The target is a transcriptional regulator from an unclassified Streptomyces.

Target sequence: MQRLLDAWSPRPGYIRDRHWNFTDINEAARIVFGYGDSDHNCMVSFFTNVRYRVLQRHWADTAPDVIAGFRADAARYPEDPGFDRIAEELAQSSPEFAGLWDRHDVAEHTSAVKAVYHPEAGTLVFDATLLPLPELPGHHLILHNPRPSTDTQERLEQLMGTHSLVVSHPG

Starting nanobody (VHH), with residues numbered sequentially along each chain: QVQLQESGGGLVQAGGSLRLSCVASGRTISDLLNVWFRQAPGKERKFVAAIGPGGTFYAESVKGRFTISRDNAKNTVHLQMNSLKPEDTAVYYCHSPDWRTDEDYWGKGTQVTVSS

All the structures and binding outcomes here are computed predictions, and none comes from an experiment.

The binder bearing Gly54→Arg/Asp102→His is predicted to perform far worse than the starting design, which serves as the initial baseline. Gly54, in CDR2, makes a backbone hydrogen bond to the target's Arg53, while Asp102, in CDR3, has no consistent partner. The mutant cannot be placed on the target with confidence. Putting an arginine beside Arg53 may cause charge repulsion, but either substitution could be responsible.

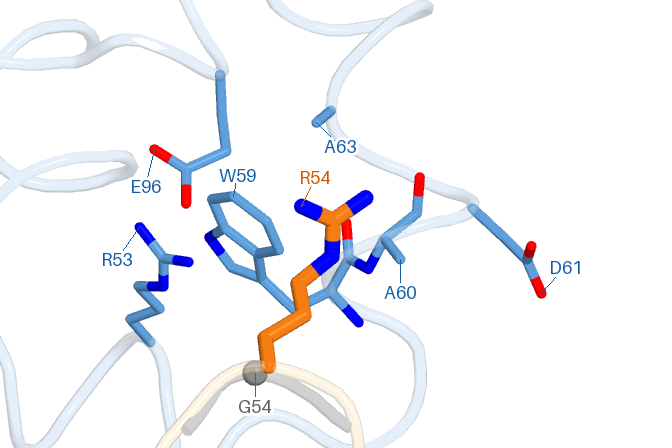
Gly54→Arg overlaid on the baseline pose, with the old side chain in gray, the new one in orange and target residues, including Arg53, Trp59 and Ala60, in blue. Dashes in these pictures mark polar contacts in a single prediction; the text goes by what most predictions agree on, which may be fewer bonds.

Once Leu33→Trp is introduced, binding is expected to decrease sharply relative to the baseline. Leu33, in CDR1, rests against the target's Leu55 and Tyr117, linking a helix and a strand. With tryptophan there, no reliable binding mode emerges. The likely explanation is that an indole is too bulky for a space that leucine already fills.

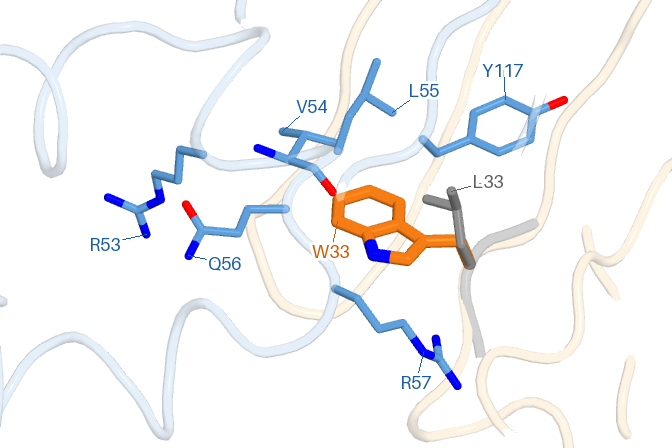
Leu33→Trp superimposed on the baseline pose, near the target's Val54, Leu55 and Tyr117.

The predicted affinity conferred by Gly55→Lys trails that of the baseline by a wide margin. Gly55, in CDR2, only grazes the target's Val54, yet the mutant has no well-defined position on the target. Glycine can adopt backbone conformations that other residues find costly, so it may be shaping the loop. A positive charge near the target's Arg53 could add to the trouble.

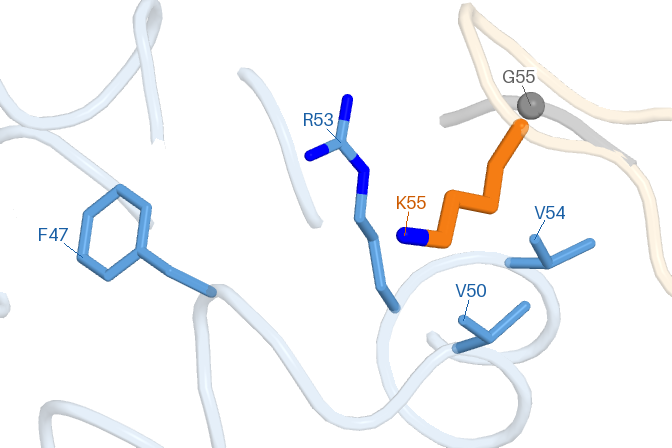
Gly55→Lys laid onto the baseline pose, with the target's Val50, Arg53 and Val54.

With Gly52→Ala/Gly55→Val in place, modelled binding falls steeply. Both CDR2 glycines lie in light contact with the target's Val54, and replacing them leaves no convincing complex. Added side chains might crowd the target helix or distort the loop, though the two effects cannot be separated here.

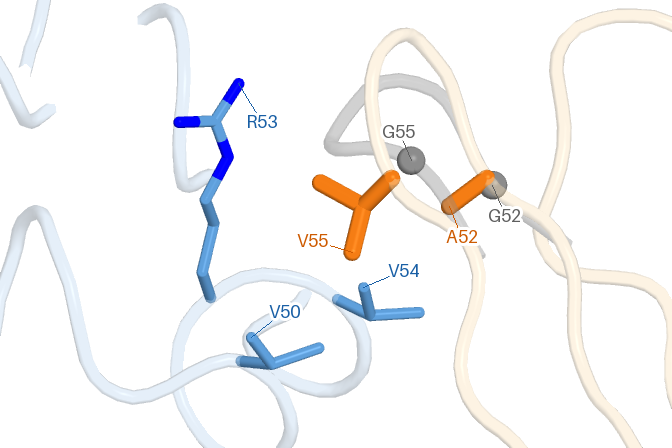
Gly52→Ala/Gly55→Val overlaid on the baseline pose, beside the target's Val50, Arg53 and Val54.

After Pro97→Val, the predicted affinity for the target is higher. Proline and valine both pack against the target's Tyr117, so this CDR3 position keeps its partner. The new contacts appear further along the loop, where Trp99 now lies against the target's Gln56 and Asp102 forms a salt bridge with the target's Arg57. Removing the proline ring plausibly lets CDR3 settle more favorably while keeping a compact hydrophobic group on the tyrosine. This mutant becomes the baseline.

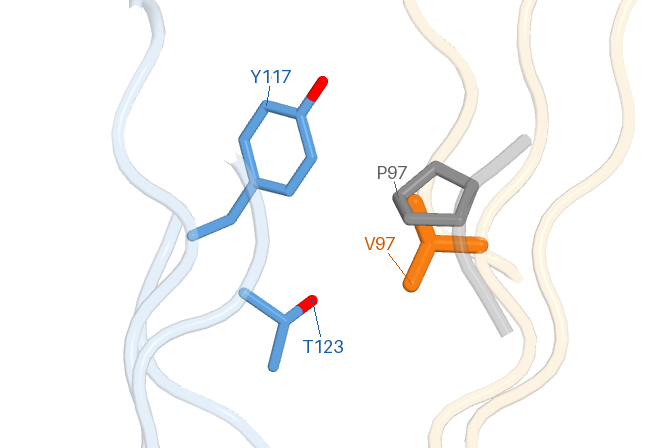
Pro97→Val, shown with the target's Tyr117 and Thr123.

The binder bearing Leu33→Glu/Val97→Ala is expected to underperform the new baseline severely. Both original residues touch the target's Tyr117, and Leu33 also reaches the target's Leu55. The mutant yields no trustworthy pose. Glutamate would bring a charge into a largely nonpolar patch and alanine would cover less of the tyrosine, so either could weaken the same cluster.

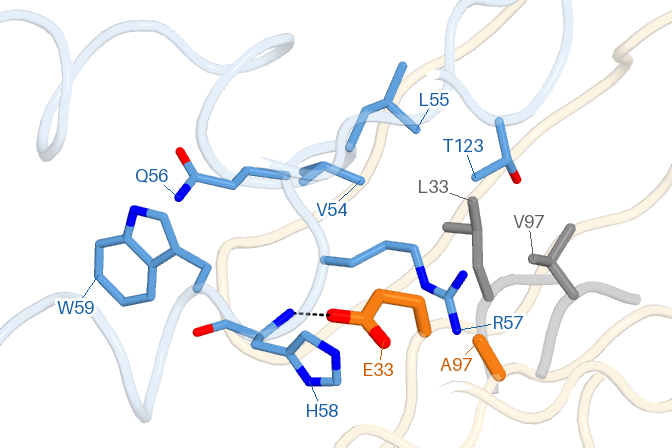
Leu33→Glu/Val97→Ala, with target residues Val54 through Trp59 and Thr123.

Once His95→Phe is made, binding is expected to drop far below the baseline. His95, at the start of CDR3, both packs against the target's Tyr117 and hydrogen bonds to it. Phenylalanine offers a ring but no side-chain donor or acceptor, and the mutant finds no dependable binding mode. That suggests the polar atoms of histidine matter, although the larger ring may also fit poorly.

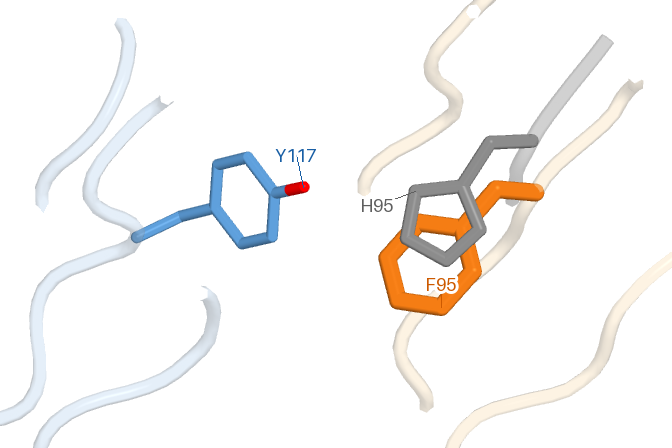
His95→Phe next to the target's Tyr117.

The computed affinity conferred by His95→Tyr/Val97→Ile lags far behind that of the baseline. Both new side chains still lie against the target's Tyr117, but the hydrogen bond from position 95 is gone. The binder's Val35 also loses contact with Tyr117, and its framework residue Phe37 comes away from the target's Pro119. Together, the larger side chains may prop this part of the interface open.

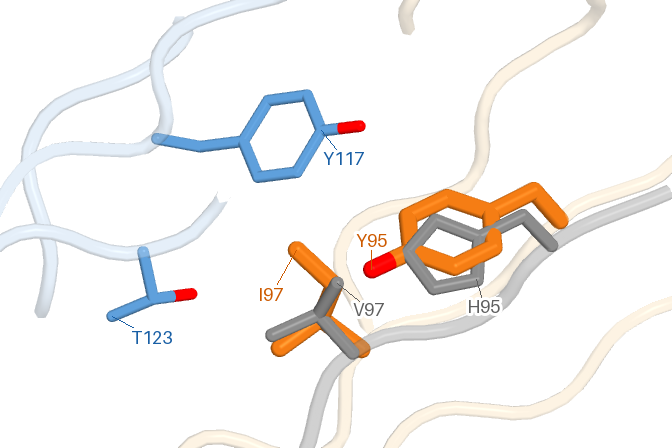
His95→Tyr/Val97→Ile, drawn with the target's Tyr117 and Thr123.

With Ala50→Gly/Thr56→Val in place, predicted binding falls a long way. In CDR2, Ala50 brushes the target's Val54 and Leu55, and glycine keeps only the touch on Val54. Position 56 skims the target's Val50 and Val54 whether it is threonine or valine. Such small contact changes do not explain so large a loss.

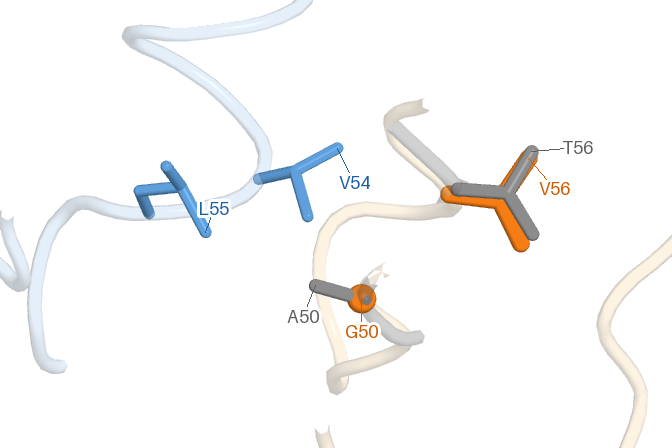
Ala50→Gly/Thr56→Val alongside the target's Val54 and Leu55.

After His95→Asn, the modelled affinity is much lower than the baseline's. Asparagine keeps the hydrogen bond to the target's Tyr117 but gives up the packing, and a new backbone hydrogen bond between the binder's Trp99 and the target's Arg57 does not make up the difference. Read together with the phenylalanine and tyrosine mutants, this suggests that position 95 needs both hydrogen bonding and a small ring, a combination that histidine supplies.

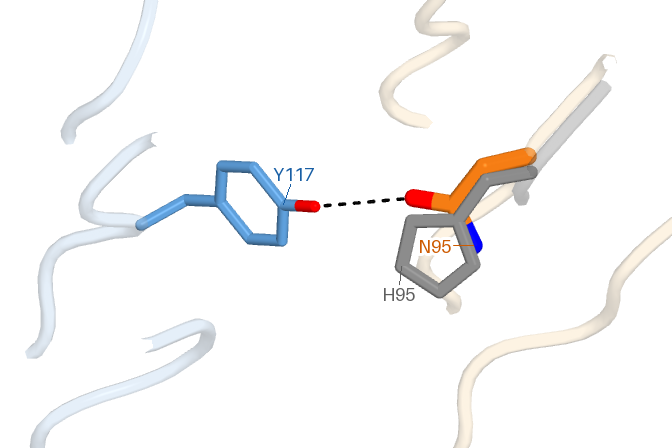
His95→Asn and the target's Tyr117.

The binder bearing Gly55→His is predicted to do far worse than the baseline. Where glycine only grazes the target's Val54, histidine packs against the target's Arg53 and hydrogen bonds to it. However, the binder's Gly54 loses its backbone hydrogen bond to that arginine, and its Phe57 lifts off the target's Leu55. The new contacts seem to come at the expense of more useful ones, which is a good reason to check the neighbors of any substitution.

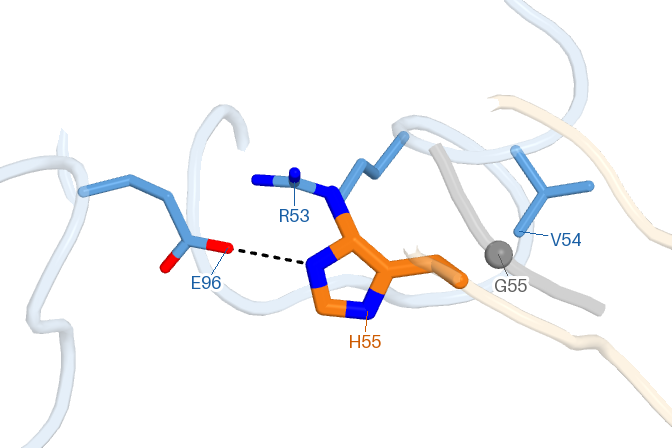
Gly55→His, with the target's Arg53, Val54 and Glu96.

Once Gly54→Asp is introduced, binding is expected to increase relative to the baseline. Aspartate retains the backbone hydrogen bond to the target's Arg53 and adds packing against the target's Trp59, so this glycine position appears to have room for a side chain. A negative charge may also suit this arginine-rich stretch of the target, although no salt bridge is seen. Asp54 joins Val97 in the baseline.

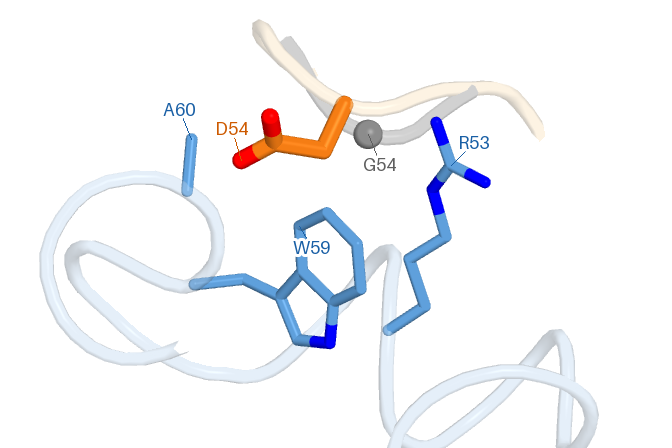
Gly54→Asp among the target's Arg53, Trp59 and Ala60.

The predicted affinity conferred by Gly55→Ile falls far short of the updated baseline's. The glycine's light contact with the target's Val54 gives way to a complex too uncertain to interpret. Lysine, histidine and isoleucine each do badly here, as does valine in a double mutant. Since their chemistries differ so much, the shared problem is probably having a side chain at all.

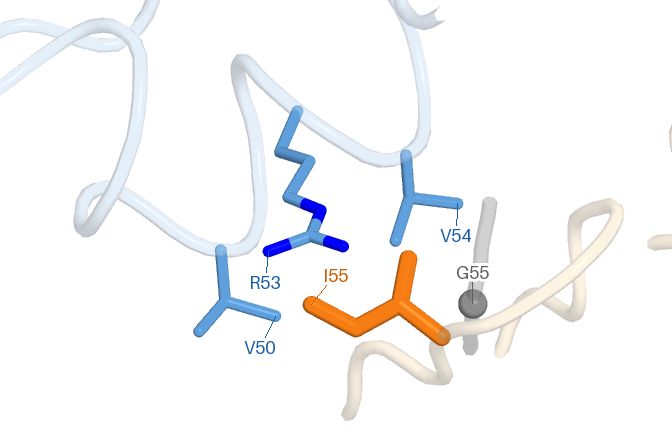
Gly55→Ile near the target's Val50, Arg53 and Val54.

With Asp54→His/Phe57→Asp in place, computed binding falls heavily. In the baseline, Asp54 engages the target's Arg53 and Trp59, while Phe57, also in CDR2, covers Val50, Arg51, Val54 and Leu55 on the target helix. No reliable pose remains in the mutant. A short, charged aspartate looks poorly matched to that mostly hydrophobic surface, but the histidine may contribute to the loss too.

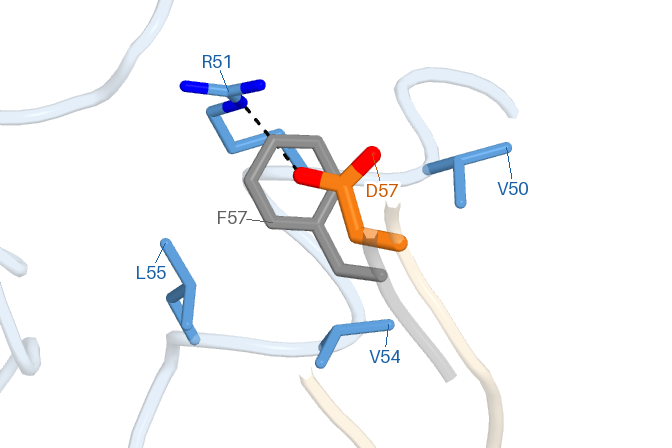
The Phe57→Asp substitution, with the target's Val50, Arg51, Val54 and Leu55.

After Asp102→Tyr/Asp104→Glu, the predicted affinity is higher than the baseline's. Position 102 trades its salt bridge with the target's Arg57 for packing against that arginine and the target's strand residues Ala115, Thr123 and Val125. Asp104 pairs with the target's Arg155 in the starting design but has no stable contact in the current baseline. Glutamate, one methylene longer, makes that salt bridge and also hydrogen bonds to the side chain and backbone of Thr123.

Nearby, the binder's Trp99 leaves the target's Leu55 and picks up its Ala115 and Val116. A broad aromatic surface and a longer acidic side chain plausibly hold CDR3 more closely against the strands, but neither substitution is tested alone, so the gain belongs to the pair. Both are carried into the baseline.

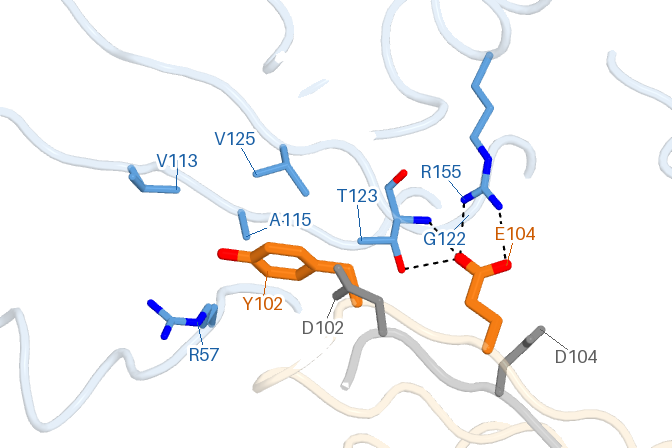
Asp102→Tyr/Asp104→Glu, with target residues including Arg57, Ala115, Thr123, Val125 and Arg155.

The binder bearing Phe57→Leu is predicted to perform about like the baseline. Leucine packs against the target's Arg51, Val54 and Leu55, just as phenylalanine does in this background. The helix therefore seems to need a sizeable hydrophobic partner, which does not have to be aromatic. The baseline keeps Phe57.

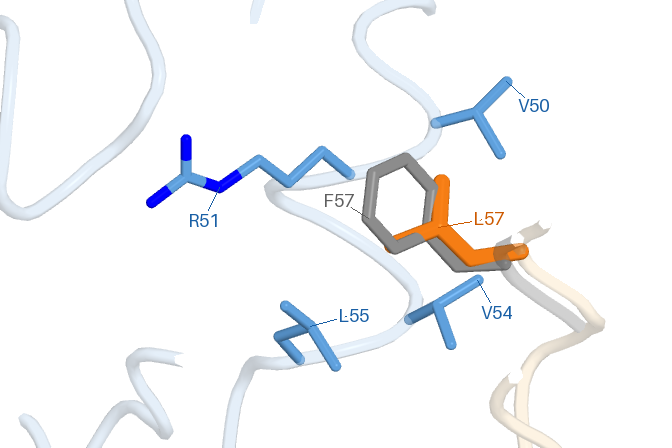
Phe57→Leu facing the target's Val50, Arg51, Val54 and Leu55.

The best design overall carries Gly54→Asp/Pro97→Val/Asp102→Tyr/Asp104→Glu. It is predicted to bind far better than the starting nanobody, and its interface is modelled with confidence.

Final sequence: QVQLQESGGGLVQAGGSLRLSCVASGRTISDLLNVWFRQAPGKERKFVAAIGPDGTFYAESVKGRFTISRDNAKNTVHLQMNSLKPEDTAVYYCHSVDWRTYEEYWGKGTQVTVSS

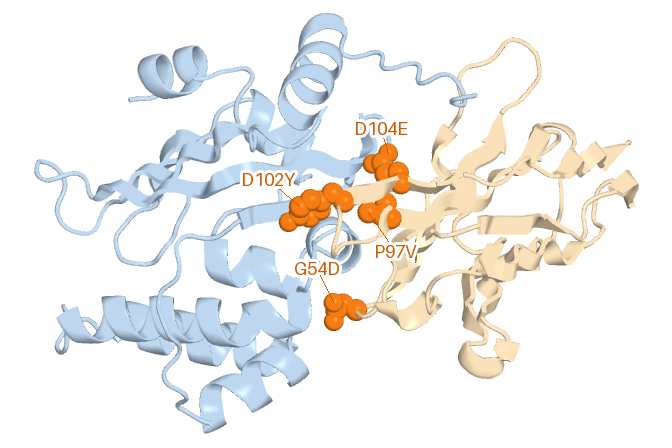
The whole final complex, with the target in pale blue, the binder in pale orange and the side chains that differ from the start as orange spheres.

For this target, the predictions favor a closely fitted cluster around its Tyr117, formed by the binder's Leu33, Val35, Phe37, His95 and Val97, with framework residues Phe37 and Phe47 covering the target's Pro119. Position 33 appears to want a medium-sized hydrophobic side chain, position 95 a histidine that can both pack and hydrogen bond, and position 97 valine in preference to proline.

In CDR2, they favor aspartate at 54 beside the target's Arg53 and Trp59, glycine at 55, and phenylalanine or leucine at 57 against the helix. In CDR3, they favor Trp99 spanning the target's Arg57 loop and the neighboring strand, along with the pairing of an aromatic Tyr102 and a Glu104 long enough to reach the target's Thr123 and Arg155.

The clearest things to avoid in the binder are tryptophan at 33, replacing His95 and adding a side chain at 55. The predictions also disfavor the double mutants that put an acid at 33 or 57, put arginine or histidine at 54, or alter Ala50, Gly52 or Thr56, although the individual costs of those substitutions remain unresolved.